Designing a minibinder against an Okeania transposase domain

The target is a transposase IS200-like domain-containing protein from unclassified Okeania.

Target sequence: MPRLPRNLPSNCTFHITVRCNNKEFNLAKRATRELLLEVIAKAKKKFEFKLYGLCIMRNHIHYLLAPENPEELPKLMHWLNWYSAMVLNQFLNRTGHFWEQRYFSQAISNNDSDRILKTLRYIHANPKAAGLRLGFTYAFSNYGSYAQLTDDGLTE

Starting binder: DKKEIEKLVKKYGESLIEYAKENGSPEDVRQMKNFVEFLLEIVEDLDLKDILDMLEDIDEFLTNSPKSIVYDIMKVLAQILIEFVKKMLKQ

This is the structural model for those sequences.
């Protein structure tokens, strides 16, 4: 069951890690990662959030994202995890839980640009990355804007 | 008030799980159990408006999915809950 920290800053970015159930490598195929990217693109149309970083590994995902309202994170994550699980299970002909019920979530103040950048570097330098590397765009102005073009285009 | 939604999920979820045991595969039963568990999680975590939005998205996904016994009964449960939550929001 996903849970938010009690004392959310009004303007924060979340580092989120979601793991495949039983540490299985259900994201190892490129087609499953491409389907997941399509689900994330659909989420971008349904919810107001910035996606600064994304790393899809064989058995887990790292997100660095900021909902426009941090209190909306539970509905975003419930939708994203449910929808992706249904799509990926249908593709893989699976019927069990696709994701672990608990995921890691860490709120980072938007004013803590050093931690945001450190987290982004950590996500992109992960040695178990599945070969997808996605760029990012910062929306906040305190430390400038970052834009990085990627093959999938989700963060431009 | 979300407690009333929880009671409906448990009541109809249990009934539809039994239907799946009688008419579906073991995989259908597992999927229906997982769906009931998921519904209980969103009822716990979300407010009424967000629960309704989620249920409507679920209904749309199931409508556009391949026909199956388990998707049919998931859709029945979602539709029952949609109508109940709409009534609660009008109060």
């Amino acid at each position: 069951m996903p849970r938010l920290p009690r004392n959310l800053p009004s303007n924060c970015t979340f580092h989120i890690t979601v793991r495949c159930n039983n540490k299985e490598f259900n994201l190892a195929k490129r087609a499953t990662r491409e389907l997941l990217l399509e689900v994330i693109a659909k989420a971008k149309k349904k919810f107001e959030f910035k996606l600064y970083g994304l790393c899809i590994m064989r058995n887990h995902i790292h997100y660095l994202l900021a909902p426009e309202n941090p209190e909306e994170l539970p509905k975003l994550m419930h939708w994203l995890n449910w929808y992706s699980a249904m799509v990926l299970n249908q593709f893989l002909n699976r019927t069990g839980h696709f994701w672990e019920q608990r995921y890691f979530s860490q709120a980072i103040s938007n004013n803590d640009s050093d931690r945001i950048l450190k987290t982004l570097r950590y996500i992109h330098a992960n040695p178990k990355a599945a070969g997808l590397r996605l760029g990012f765009t910062y929306a906040f102005s305190n430390y400038g804007s970052y834009a990085q073009l990627t093959d999938d285009g989700l963060t431009e | 008030d979300k407690k009333e939604i929880e009671k409906l999920v448990k009541k109809y979820g249990e009934s539809l799980i039994e239907y799946a045991k009688e008419n579906g595969s073991p995989e259908d039963v597992r999927q229906m159990k997982n769906f009931v568990e998921f519904l209980l999680e969103i009822v716990e975590d979300l407010d009424l408006k967000d629960i309704l939005d989620m249920l409507e998205d679920i209904d749309e996904f199931l409508t556009n999915s391949p026909k199956s016994i388990v998707y049919d009964i998931m859709k029945v449960l979602a539709q029952i809950l949609i109508e109940f939550v709409k009534k609660m929001l009008k109060q």

All structures here are computed, and every binding outcome is a prediction drawn from them, not a measurement.

1. The first candidate is E37A/F38Y/D45Y. Binder E37 hydrogen-bonds to target H97 and Q101, F38 rests against target W82, and D45 hydrogen-bonds to target H78. The modelled interface deteriorates sharply. Y38 stays on W82, but A37 has no stable partner and Y45 trades H78 for target R3, so the lost hydrogen bonds are a plausible cause.

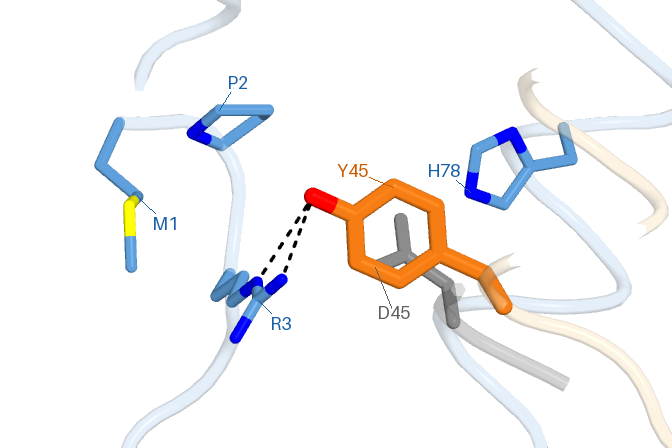
D45Y with target M1, P2, R3 and H78; close-ups show the old side chain in gray, the new in orange and target residues in blue. Dashes in these pictures mark polar contacts in a single prediction; the text follows the consensus of the predictions, so the two can differ.

2. E27G/I58M changes the binder residues lying against target T95 and W82, respectively. The pair is predicted to be advantageous and becomes the baseline. G27 only grazes T95, M58 keeps the W82 contact, and binder E37 loses its bond to target Q101. Flexible methionine may fit the indole ring better, though either mutation could be responsible.

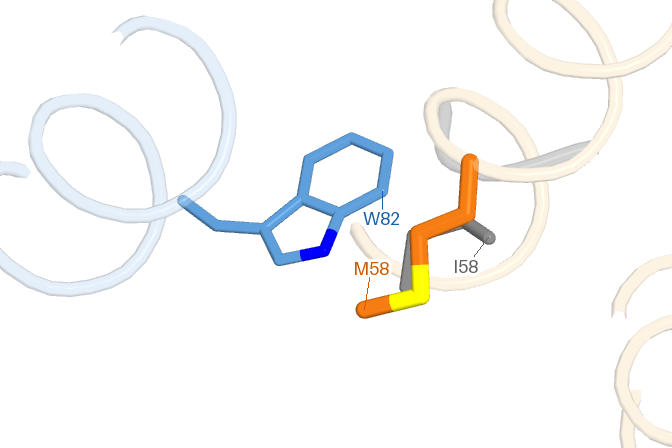
I58M beside target W82.

3. Next comes N34Y/F61L. Binder N34 hydrogen-bonds to target H97, while F61 spreads across target W82, Y83, M86, V87 and Q90. The result is a large predicted loss. Y34 lies against G96 and H97 without the hydrogen bond, and L61 no longer reaches V87 or Q90. Leucine may be too small to cover this patch.

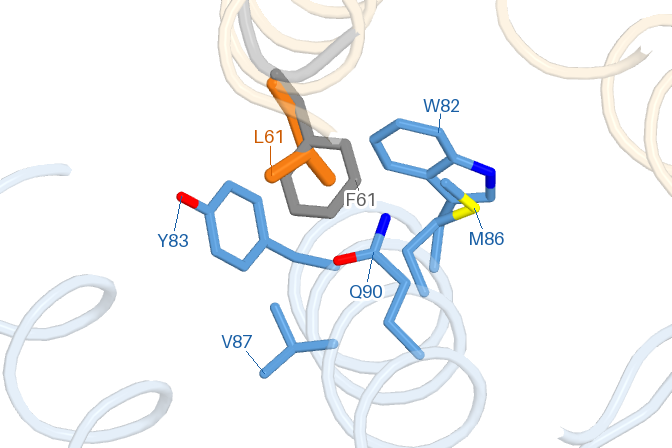
F61L with target W82, Y83, M86, V87 and Q90.

4. E41F/L46Y/F61L alters the same phenylalanine, along with E41, which brushes target H78, and L46, which sits against target P74, K75 and H78. It badly underperforms in silico. The binder cannot be placed reliably, so there are no trustworthy contacts to explain why.

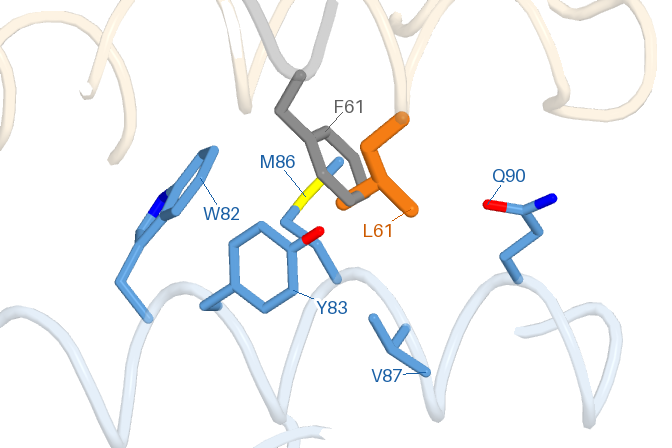
F61L and target W82, Y83, M86, V87 and Q90.

5. In G27D/M58I/K67S, the outgoing G27 skims target T95, M58 contacts target W82, and K67 has no lasting partner. Predicted binding is reduced. D27 leans on T95 and I58 on W82, much as in the starting design. This near reversal supports keeping G27 and M58 without separating their contributions.

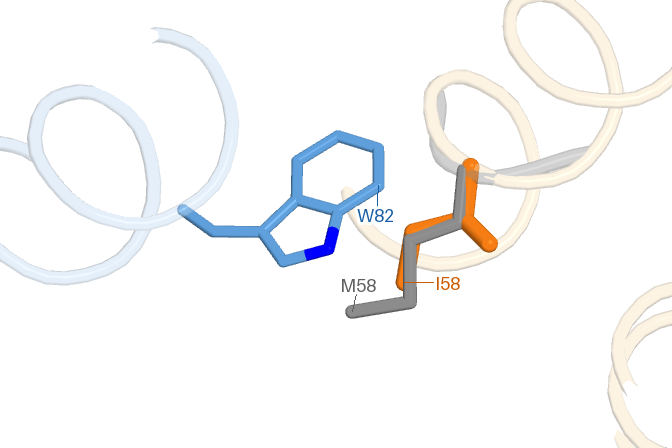
M58I next to target W82.

6. E41D/E44K/Y71R replaces two glutamates that have little or no target contact, plus a tyrosine that lies on target M86 and Q90 and hydrogen-bonds to the latter. The combination is predicted to be damaging. D41 and K44 remain peripheral, while R71 makes no consistent contact, making the missing tyrosine the likeliest cause.

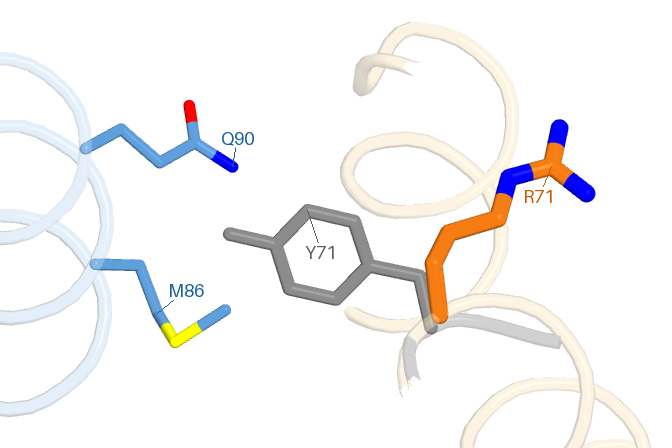
Y71R with target M86 and Q90.

7. I42V/Y71L/M74E changes that tyrosine again, together with I42, against target H78, and M74, against target M86. Predicted binding falls steeply. V42 still meets H78, but L71 and E74 hardly reach their partners. Target M86 loses nonpolar cover and gets a carboxylate nearby, probably a poor exchange.

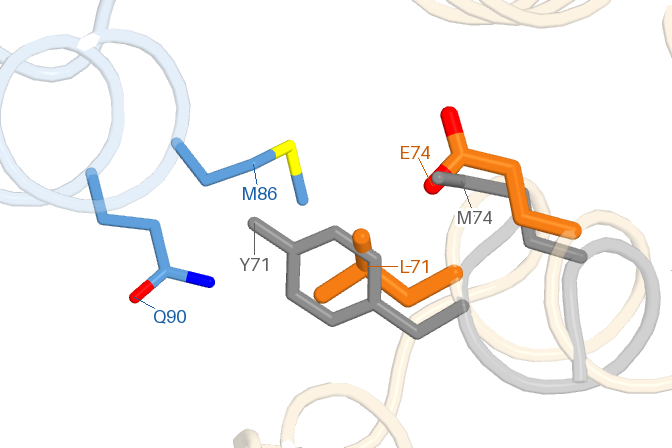
Y71L and M74E with target M86 and Q90.

8. Now consider F35I/D57E. Binder F35 touches target W82, and D57 forms a salt bridge with target K46 while hydrogen-bonding to target W79. This candidate underperforms in silico. I35 only skims W82, and E57 keeps the salt bridge but loses the hydrogen bond. Aspartate may have the better length for serving both partners.

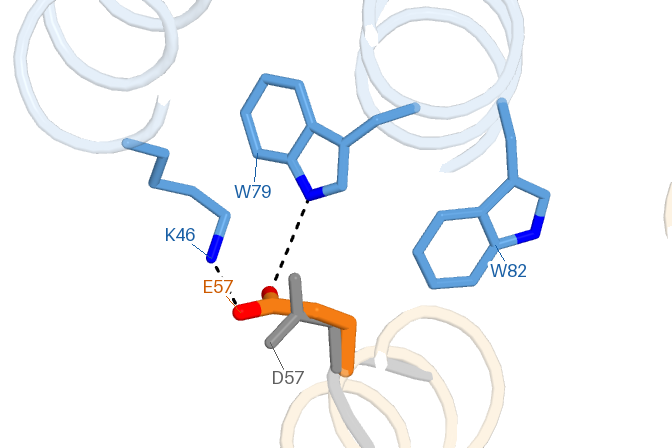
D57E with target K46, W79 and W82.

9. F35Y/E44R swaps the ring beside target W82 and reverses the charge of a binder residue with no regular target contact. Predicted binding is essentially unchanged, and the baseline stays. Y35 makes only faint contact with W82, as does R44 with target R3. Close ring packing from position 35 appears dispensable.

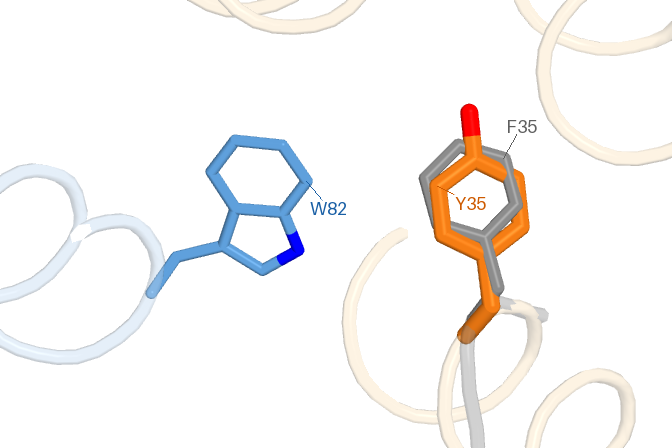
F35Y beside target W82.

10. With G27N/L46T, the residues replaced are the glycine near target T95 and the leucine against target P74, K75 and H78. A heavy predicted loss follows. N27 remains marginal, T46 retains only a glancing contact with H78, and binder N34 and D45 lose their hydrogen bonds to target H97 and H78. Small, polar threonine probably cannot hold this edge as leucine does.

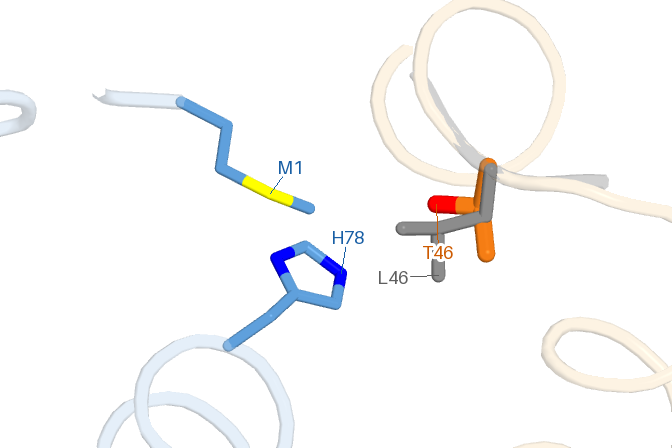
L46T with target M1 and H78, the old binder overlaid on the new pose.

11. E41A/Y71A trims the glutamate brushing target H78 and the tyrosine on target M86 and Q90. The modelled interface deteriorates. A41 is as peripheral as before, whereas A71 drops out of contact. Arginine, leucine and alanine at binder position 71 have all accompanied losses, suggesting that tyrosine's ring and hydroxyl suit this spot.

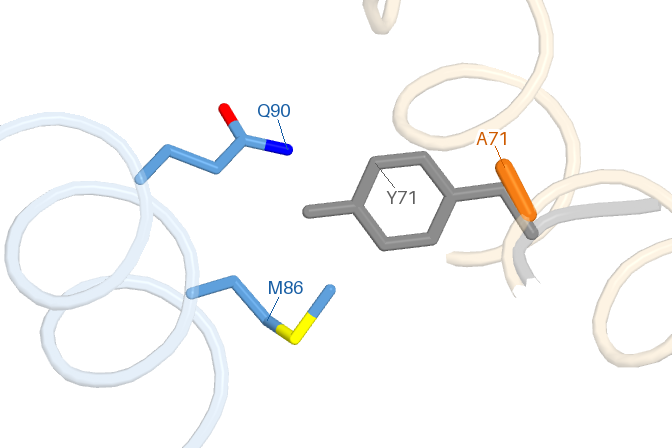
Y71A with target M86 and Q90.

12. N34F/F35N/E41N changes the binder's N34, bonded to target H97, F35, against target W82, and E41, at the fringe of target H78. It outperforms the baseline in silico and replaces it. F34 nestles among target W82, A85, M86, G96 and H97, N35 hydrogen-bonds to W82, and N41 stays marginal. Binder G27, Q31 and E37 also gain hydrogen bonds to target T95, G96 and Q101, respectively. Moving the ring from 35 to 34 may fill the space between the target's helix and loop. The earlier Y34 did not reach that helix, perhaps because of its hydroxyl or the bulky F35 next door.

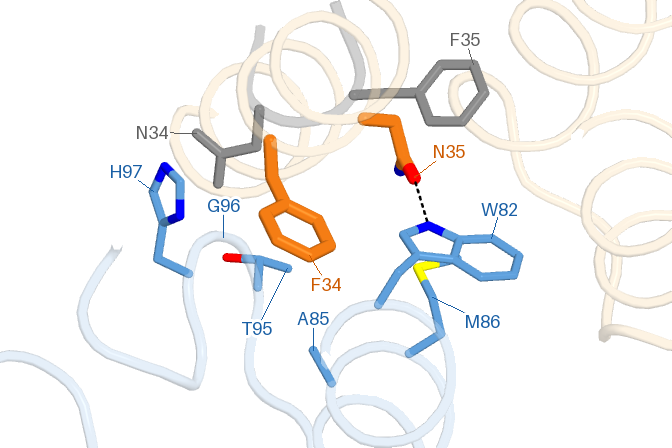
N34F and F35N with target W82, A85, M86, T95, G96 and H97.

13. N35W/I42Y puts aromatic rings in place of the asparagine bonded to target W82 and the isoleucine against target H78. This is predicted to be severely damaging. W35 meets target M86 and Y42 meets H78 and W82, but the binder shifts and loses its hydrogen bonds to target T95 and G96. The extra bulk probably forces it out of position.

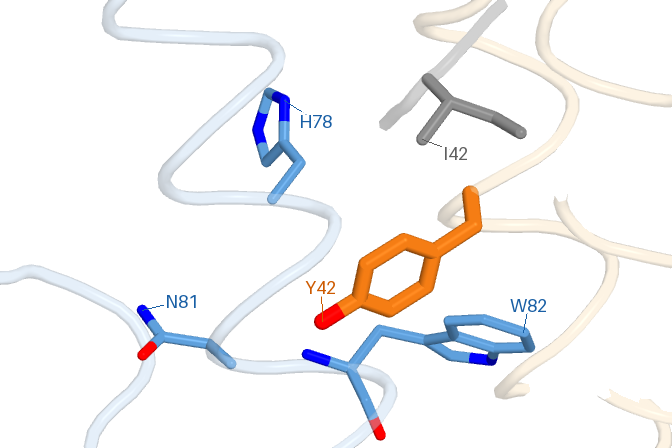
I42Y with target H78, N81 and W82.

14. N35Q/E37D lengthens the amide bonded to target W82 and shortens the acid bonded to target H97 and Q101. The pair is predicted to be tolerated, with no real gain, and is not kept. Q35 preserves the W82 bond and touches target M86, while D37 holds H97 but releases Q101. The Q101 bond again looks optional.

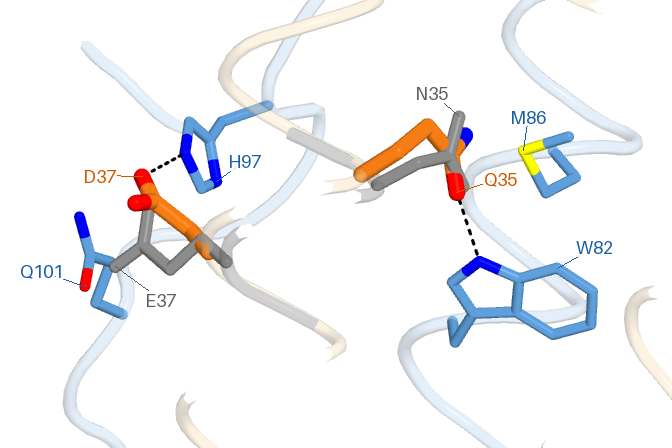
E37D and N35Q with target W82, M86, H97 and Q101.

15. E37W/F38Y/S65E changes that same acid, the ring against target H78 and W82, and the serine bonded to target Q90. Predicted binding stays about level, so the baseline stands. W37 lies along target M1, H97 and Q101 and hydrogen-bonds to Q101, while Y38 and E65 keep their predecessors' contacts. This suggests that the first candidate's loss owed more to E37A or D45Y than to F38Y.

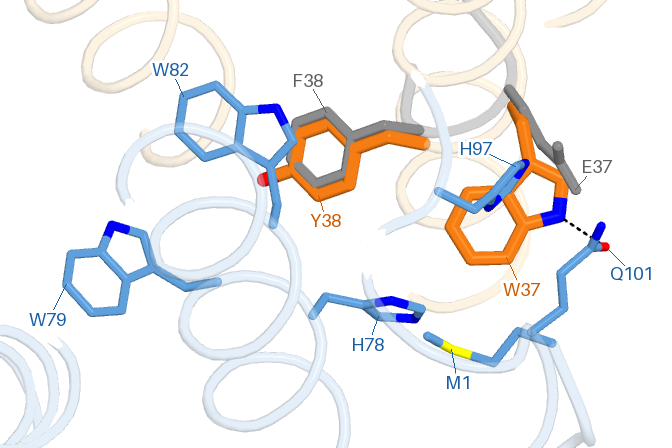
E37W and F38Y with target M1, H78, W79, W82, H97 and Q101.

16. F38N/D59E replaces the ring on target H78 and W82 and lengthens an acid with no steady target partner. Predicted binding is greatly reduced. Neither new residue holds a contact, binder F34 leaves W82, and the hydrogen bonds to target T95 disappear. An aromatic ring at 38 likely supports the neighboring contacts as well as its own.

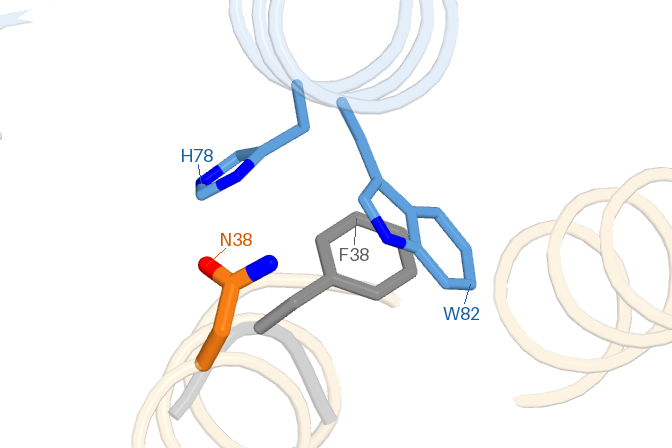
F38N with target H78 and W82.

17. M54Y/D57E alters the methionine against target K75 and W79 and the aspartate linking target K46 and W79. The modelled interface deteriorates markedly. Y54 contacts target H78 and W82 instead, and E57 forms salt bridges with target K42 and K46 but loses the W79 bond. Both positions thus abandon W79, and the added salt bridge apparently cannot compensate.

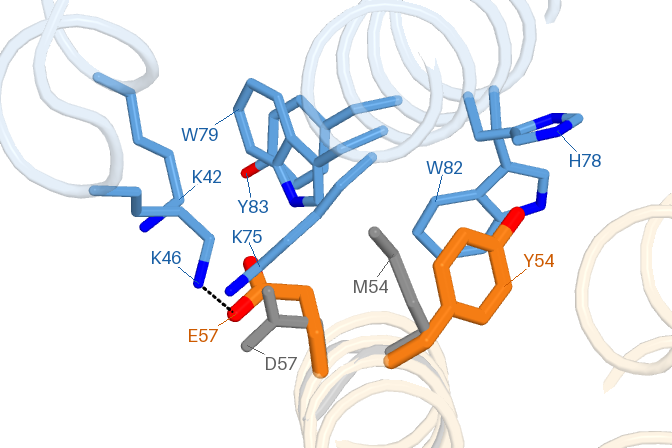
D57E and M54Y with target K42, K46, K75, H78, W79, W82 and Y83.

The best design is candidate 12, carrying E27G/N34F/F35N/E41N/I58M. Its modelled interface is confident, and it far outperforms the starting binder in silico.

Final binder: DKKEIEKLVKKYGESLIEYAKENGSPGDVRQMKFNVEFLLNIVEDLDLKDILDMLEDMDEFLTNSPKSIVYDIMKVLAQILIEFVKKMLKQ

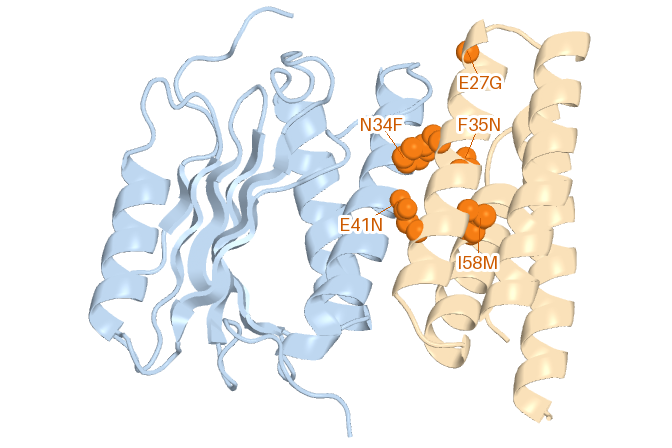
The final complex, with the target in pale blue, the binder in pale orange and side chains that differ from the start as orange spheres.

For this target, the predictions favor nonpolar cover along the helix running from P74 to Q90, especially around W82 and M86. On the binder, that means phenylalanine at 34 and 61, phenylalanine or tyrosine at 38, and tyrosine at 71. Medium-sized nonpolar residues fill in around them: I42, L46, M54, M58 and M74.

The favored polar contacts are an amide at binder 35 for target W82, D45 for target H78, and D57 for target K46 and W79. Binder D50 and D53 pair with target K75 and K46, while G27, R30 and Q31 hydrogen-bond to the target's T95–G96 loop. Positions 37 and 65 allow some variety when a hydrogen bond survives, and 41 and 44 contribute little direct contact.

The predictions argue against shrinking binder residues 38, 46, 61 or 71, crowding 35, 42 or 54 with very bulky rings, lengthening D57, or putting an acid at 74. Every candidate combines mutations, so these single-position preferences remain inferences.